Biochemist: The target is a DUF6036 family nucleotidyltransferase from Bradyrhizobium.

Target sequence: MKVQTEVDKRIVFGVAPAPEDLVVSKLARLDDRDRQFVEAIHDVRPLDIELVEQRIRETDLEPAIAERAIAYIRSLAPR

Starting binder: MKLEDLAKNARFLVVDENGKILEVKGEPASEEEKKIIIKLYKKNPERFPIFPMTKKIIKDFKKFKKIFKEIYLN

Co-folded model of the target and the binder:
């Protein structure tokens, strides 16, 4: 019954990832849209680059994917 | 990338009061992206702050866009 689903038998919450966690999810694929997304956020609200690196390493990504992600995110840090 | 495009690429989870994950919101989402977000939440739920959900917010992209701006661009 449609009404039952939309009325909700239970209380629901929205939970939103911290910016650095959301970014990690984008870095696994890292296509042009993912890069634009990450850079747009970083430009407005700078990401904690070292924290993103730490969270990439905590995530169970393939090593080659993790290395690519780390190299990309480090390229956004001030040098 | 404009605010509307940024909000479409954001992700958040709809959870019940027991923490069970009901849905991953955001458009479009790959299965890989979803799996990563779910894993991150399960490992570190404290890093995923709660915001109030209504039926309207769940189905209304305009309200989701406002939440995205408040969380990620402030």
């Amino acid at each position: 019954m449609k009404v039952q689903t939309e009325v909700d038998k239970r209380i629901v919450f929205g939970v939103a990832p911290a910016p650095e966690d959301l970014v990690v999810s984008k870095l696994a694929r890292l296509d042009d849209r993912d890069r634009q997304f990450v850079e747009a956020i970083h430009d407005v609200r700078p990401l904690d680059i070292e924290l993103v690196e730490q969270r990439i390493r905590e995530t169970d990504l393939e090593p080659a994917i993790a290395e690519r992600a780390i190299a990309y995110i480090r390229s956004l840090a001030p040098r | 990338m404009k605010l509307e495009d940024l909000a479409k690429n954001a992700r958040f989870l709809v959870v019940d009061e027991n923490g069970k994950i009901l849905e991953v919101k955001g458009e479009p989402a790959s299965e890989e992206e979803k799996k990563i977000i779910i894993k991150l939440y399960k490992k570190n739920p404290e890093r995923f702050p709660i915001f109030p959900m209504t039926k309207k917010i769940i189905k209304d992209f305009k309200k989701f866009k406002k939440i995205f701006k408040e969380i990620y661009l402030n």

Structural biologist: Every structure and effect here comes from a computer prediction, with nothing measured in the lab.

Biochemist: What does Ala10Trp do, in the loop after the binder's first helix?

Structural biologist: It is computed to be strongly unfavorable. Alanine only grazes target Leu22 and Phe37. Tryptophan lies against both, reaches Pro19 and Ile41, and hydrogen-bonds to the target's Pro17 backbone. However, binder Asn9, Phe68 and Tyr72 each lose an interaction, so the large ring probably crowds its neighbors.

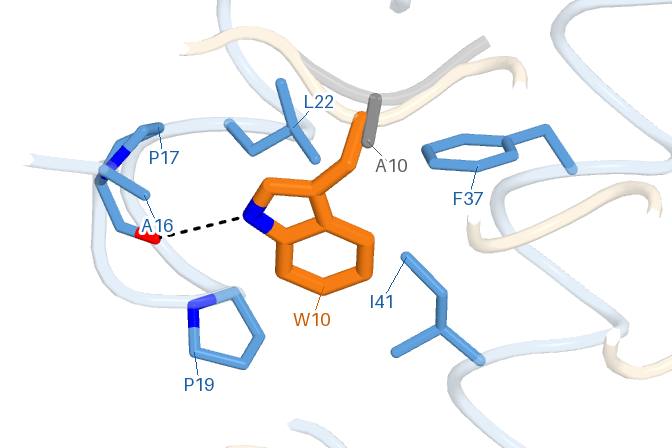
Ala10Trp, with the old side chain gray, the new one orange, and target residues including Pro17, Leu22 and Phe37 blue. Throughout, dashed lines are the polar contacts of just the one model drawn; the description keeps to bonds found in a majority of the models.

Biochemist: And Leu13Ala + Gly26Ser, in the first strand and a loop?

Structural biologist: The pair is computed to be unfavorable. Binder Ala13 keeps the backbone hydrogen bond to target Val15 but loses leucine's hydrophobic packing there. Binder position 26 makes no lasting contact either way, though its effect cannot be separated.

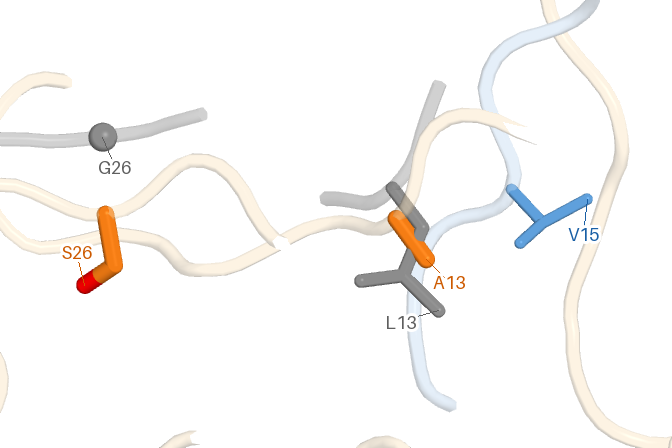
Leu13Ala + Gly26Ser, with target Val15.

Biochemist: What about Leu13Ile alone?

Structural biologist: This too is computed to be unfavorable. The backbone bond survives, but the side chain again stops resting on target Val15. Isoleucine is as large as leucine, which suggests that shape matters here.

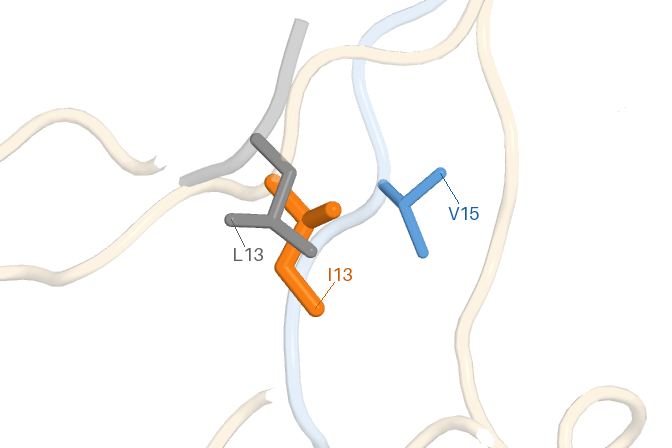
Leu13Ile beside target Val15.

Biochemist: How does Ile37Trp + Ile58Pro fare, in the second and third helices?

Structural biologist: It is computed to be very unfavorable, and the binder can no longer be placed reliably. In the parent sequence, Ile37 nestles against target Pro17, Leu22 and Ser25, while Ile58 just brushes target Val12. Tryptophan may overfill its site, and proline may break its helix; either could be responsible.

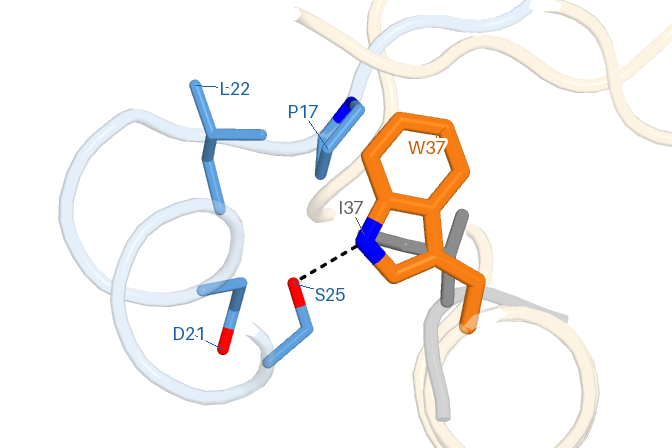
Ile37Trp, with target Pro17, Asp21, Leu22 and Ser25.

Biochemist: Back on the first strand, what does Leu13Tyr do?

Structural biologist: The mutant is computed to be unfavorable. Its backbone still pairs with target Val15, but the ring lies on target Pro17 instead, and binder Tyr41 also loses its contact with that valine. As with alanine and isoleucine, leaving the valine less covered is a plausible cost.

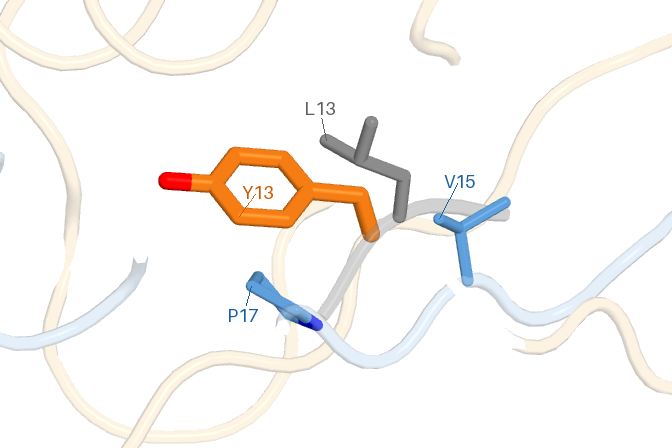
Leu13Tyr, with target Val15 and Pro17.

Biochemist: And Asn9Asp, in the first helix?

Structural biologist: That is computed to be neutral. Both residues touch target Phe37 and make a hydrogen bond involving backbone with target Lys26. Aspartate adds a salt bridge to target Arg33 without evident benefit, so the parent sequence stays.

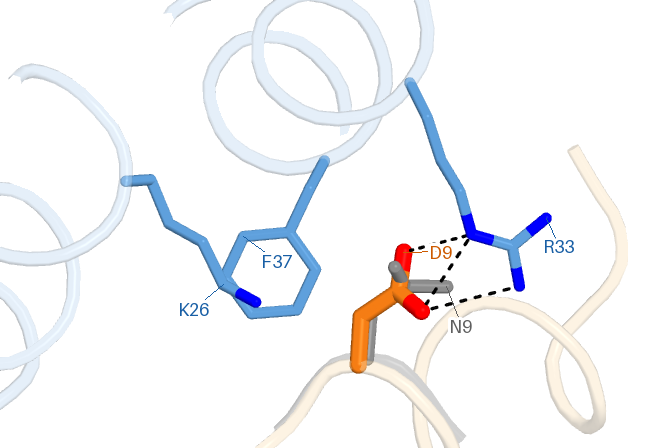
Asn9Asp among target Lys26, Arg33 and Phe37.

Biochemist: What happens with Pro49Lys + Met53Tyr, in the third strand and the following loop?

Structural biologist: Together they are computed to be favorable, and both enter the parent sequence. Binder Lys49 keeps proline's backbone bond to target Ala16. Methionine lay against target Phe13 and Gly14, whereas tyrosine covers Val12 and Phe13. The ring may suit that hydrophobic patch, and a strand may be more regular without proline, but neither mutation can be credited alone.

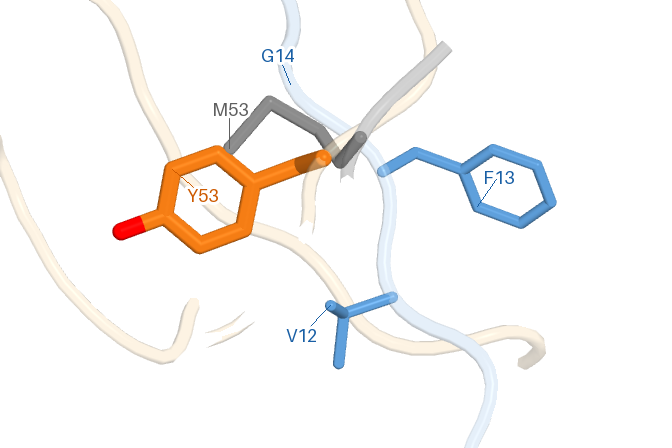
Met53Tyr, with target Val12, Phe13 and Gly14.

Biochemist: How about Asp16Gly, in the first strand?

Structural biologist: The computed effect is neutral, and it is not kept. Either residue only skims target Ile11, Val12 and Phe13, so there seems little to lose, although binder Val15 slips off the phenylalanine.

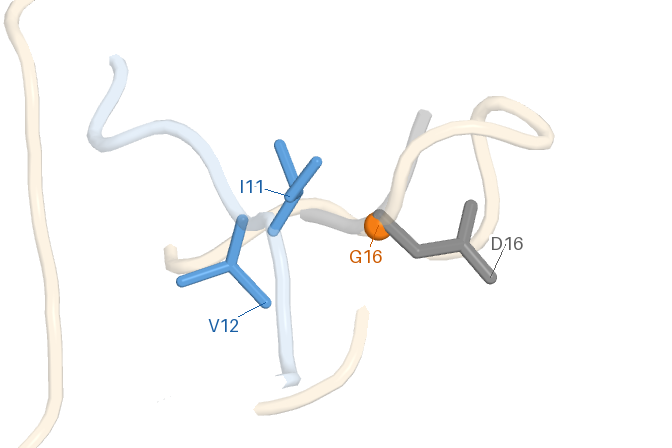
Asp16Gly near target Ile11 and Val12.

Biochemist: And Leu40Gly, in the second helix?

Structural biologist: It is also computed to be neutral, so leucine stays. Glycine gives up the contact with target Asp21, but a hydrophobic side chain against a charged one may contribute little.

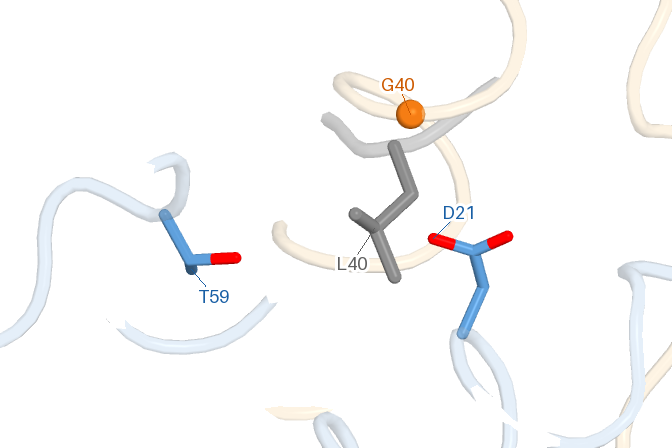
Leu40Gly, with target Asp21 and Thr59.

Biochemist: What does Leu13Val + Val15Ile do to the first strand?

Structural biologist: This mutant is computed to be neutral and is set aside. Both positions keep their backbone bonds and their packing along target Phe13 and Val15. Unlike the earlier replacements for binder Leu13, valine in this pair still touches target Val15, which may explain the tolerance.

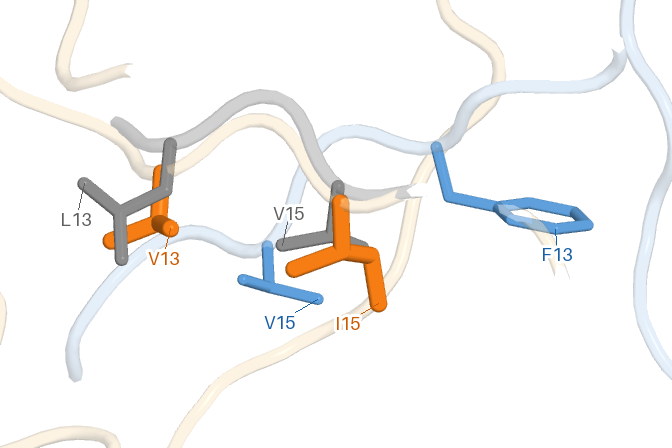
Leu13Val + Val15Ile alongside target Phe13 and Val15.

Biochemist: What about Asn9Ser?

Structural biologist: Again the computed effect is neutral, leaving the parent sequence unchanged. Serine preserves the interactions with target Lys26 and Phe37, so several small polar residues apparently serve here.

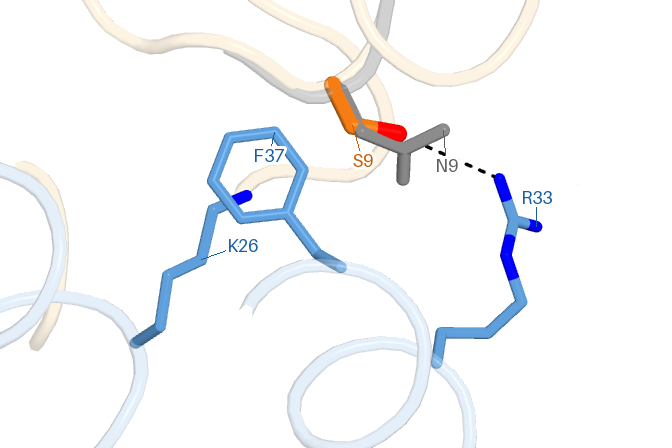
Asn9Ser, with target Lys26, Arg33 and Phe37.

Biochemist: How does Tyr72Met fare, in the third helix?

Structural biologist: It is computed to be unfavorable. Tyrosine sits against target Pro19 and Leu22 and hydrogen-bonds to the Pro17 backbone. Methionine instead touches target Ala16 and Pro17 without that bond. Losing either the ring or the hydroxyl could matter.

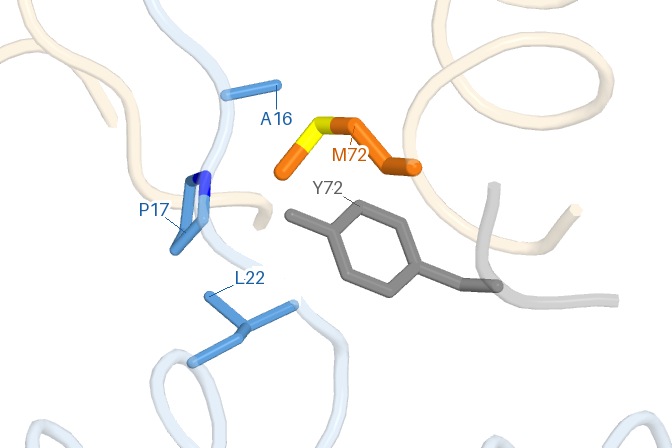
Tyr72Met, with the old binder overlaid on the new pose, near target Ala16, Pro17 and Leu22.

Biochemist: And Phe48Lys, in the third strand?

Structural biologist: That mutation is computed to be unfavorable. Phenylalanine covers target Val15, Ala16 and Pro17, whereas lysine hardly reaches the surface. A flexible, charged side chain is probably a poor match for this nonpolar stretch.

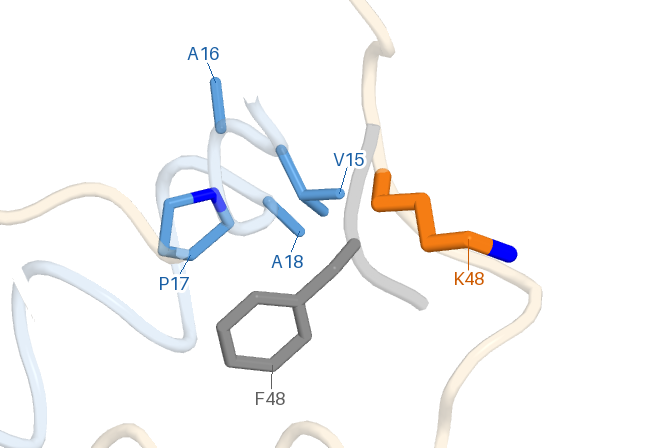
Phe48Lys, with target Val15, Ala16, Pro17 and Ala18.

Biochemist: What does Tyr72Phe do?

Structural biologist: It is computed to be unfavorable. The ring still meets target Leu22, but shifts from Pro19 toward Ala16 and Pro17 and cannot form the hydrogen bond. Both replacements for binder Tyr72 lack that bond, suggesting that the hydroxyl anchors the side chain.

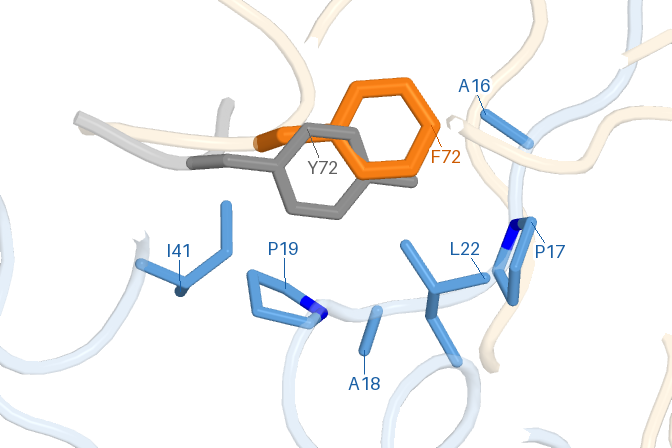
Tyr72Phe, with target residues including Ala16, Pro17, Pro19 and Leu22.

Biochemist: How about Glu17Ser + Phe51Trp, in a loop and the third strand?

Structural biologist: The combination is computed to be unfavorable. Serine loses glutamate's backbone pairing with target Ile11. Tryptophan retains phenylalanine's backbone bond to target Gly14 and its packing from Gly14 to Ala16, yet binder Leu13 comes off target Val15. Either mutation could carry the cost.

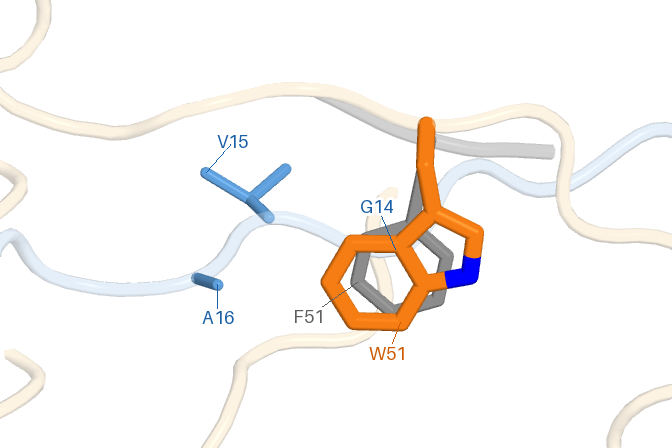
Phe51Trp, with target Gly14, Val15 and Ala16.

Biochemist: And Arg11Val, just before the first strand?

Structural biologist: It is computed to be favorable and joins the parent sequence. Both side chains lean on target Leu22, but arginine brings a positive charge close to target Lys26. Valine probably relieves that repulsion while keeping the hydrophobic contact.

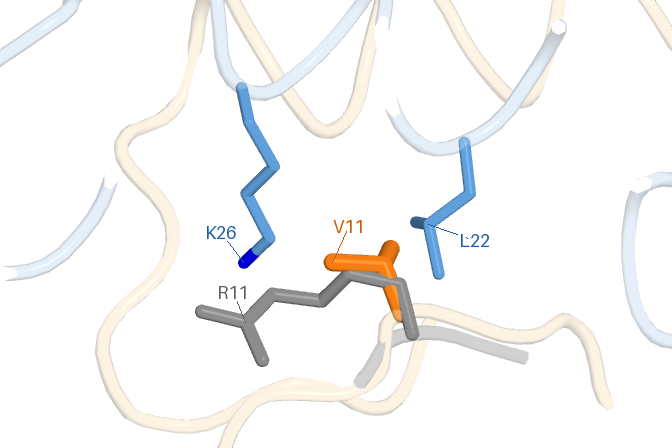
Arg11Val near target Leu22 and Lys26.

Biochemist: What happens with Leu22Glu + Phe68Tyr, in the binder's second strand and third helix?

Structural biologist: This mutant is computed to be strongly unfavorable. Glutamate trades packing against target Val12 for a salt bridge with target Arg10. Tyrosine leaves target Phe37 for Ala16, Pro19 and Leu22 and bonds to the Pro17 backbone. That is largely the site binder Tyr72 uses in the parent sequence, so the helix may be displaced, though the two mutations' effects are not separated.

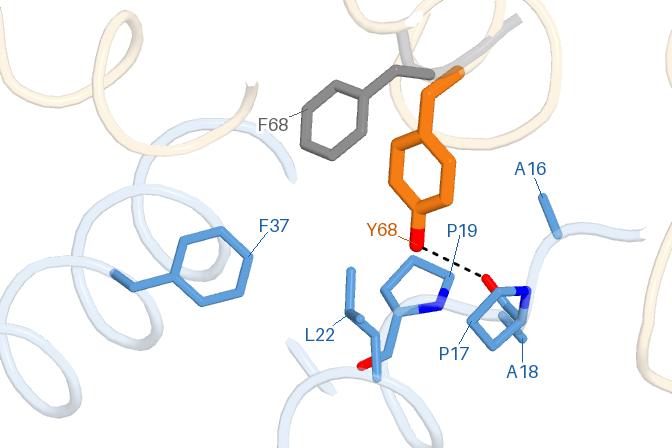
Phe68Tyr, with target residues including Pro17, Pro19, Leu22 and Phe37.

Biochemist: And Phe68Leu by itself?

Structural biologist: It is computed to be very unfavorable. Phenylalanine rests against target Phe37, while leucine finds no stable partner. Binder Leu6 and Leu73 also lose target Ala40 and Ile41, respectively, so the ring seems to support a wider hydrophobic cluster.

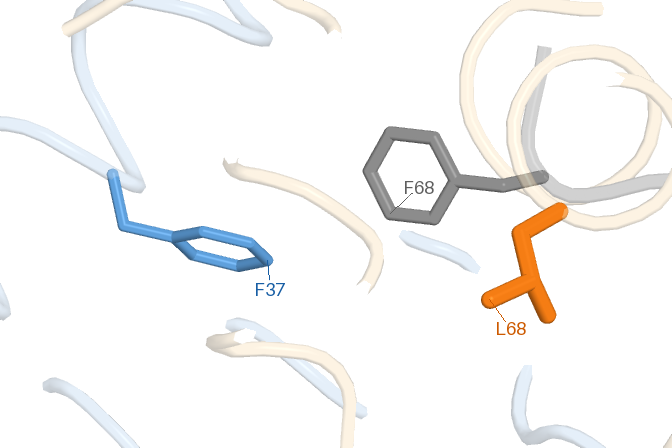
Phe68Leu, with target Phe37.

Biochemist: What does Pro28Phe do, in the loop before the second helix?

Structural biologist: The mutation is computed to be favorable and is kept. Like proline, phenylalanine touches target Arg33, and it adds a hydrogen bond involving backbone with target Arg29. Binder Glu33 loses its salt bridge to that same Arg29 but gains a hydrogen bond to target Ser25, and binder Phe68 reaches target Ile41. Replacing proline may let the loop settle more closely.

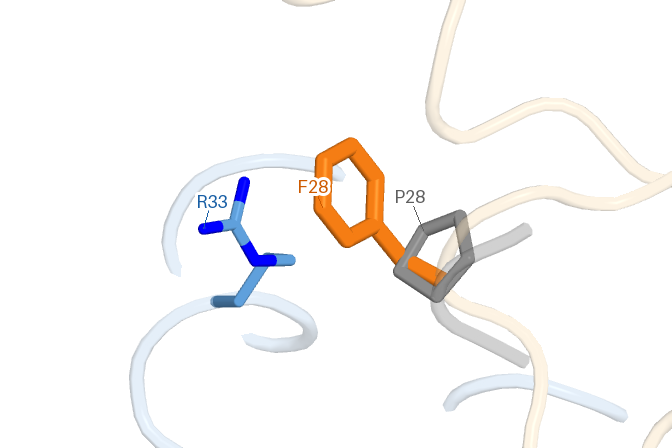
Pro28Phe beside target Arg33.

Biochemist: Which design is best overall?

Structural biologist: The one carrying Arg11Val + Pro28Phe + Pro49Lys + Met53Tyr. It is computed to be far more favorable than the start, with a confidently predicted interface.

Final binder: MKLEDLAKNAVFLVVDENGKILEVKGEFASEEEKKIIIKLYKKNPERFKIFPYTKKIIKDFKKFKKIFKEIYLN

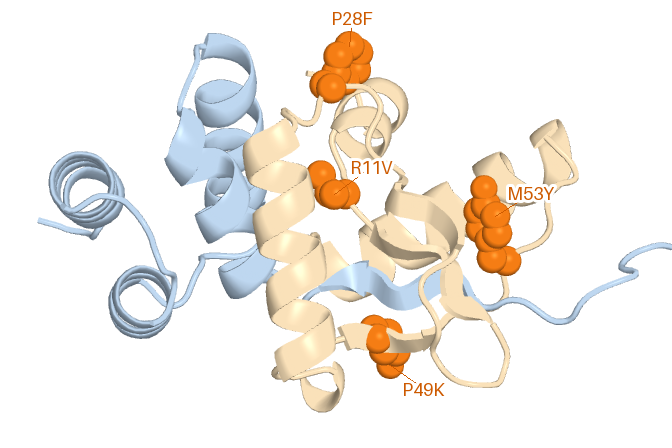
The final complex, with the target pale blue, the binder pale orange, and side chains that differ from the start as orange spheres.

Biochemist: So what does this target want from a binder?

Structural biologist: The predictions favor backbone pairing along target Phe13 to Ala16, covered by hydrophobic side chains. On the binder, that means a residue at 13 that fits against target Val15, as leucine does, valine or possibly isoleucine at 15, and phenylalanine at 48 and probably 51. Binder Phe68 should meet target Phe37, and binder Tyr72 should keep its hydroxyl for the target's Pro17 backbone.

Around that core, they favor uncharged valine at binder position 11, phenylalanine at 28, and Lys49 together with Tyr53. Binder positions 9, 16 and 40 look tolerant. The predictions argue against a bulky ring at 10, positive charge at 11 or 48, and tryptophan at 37 combined with proline at 58. New contacts seem to offer little when they displace the existing hydrophobic packing.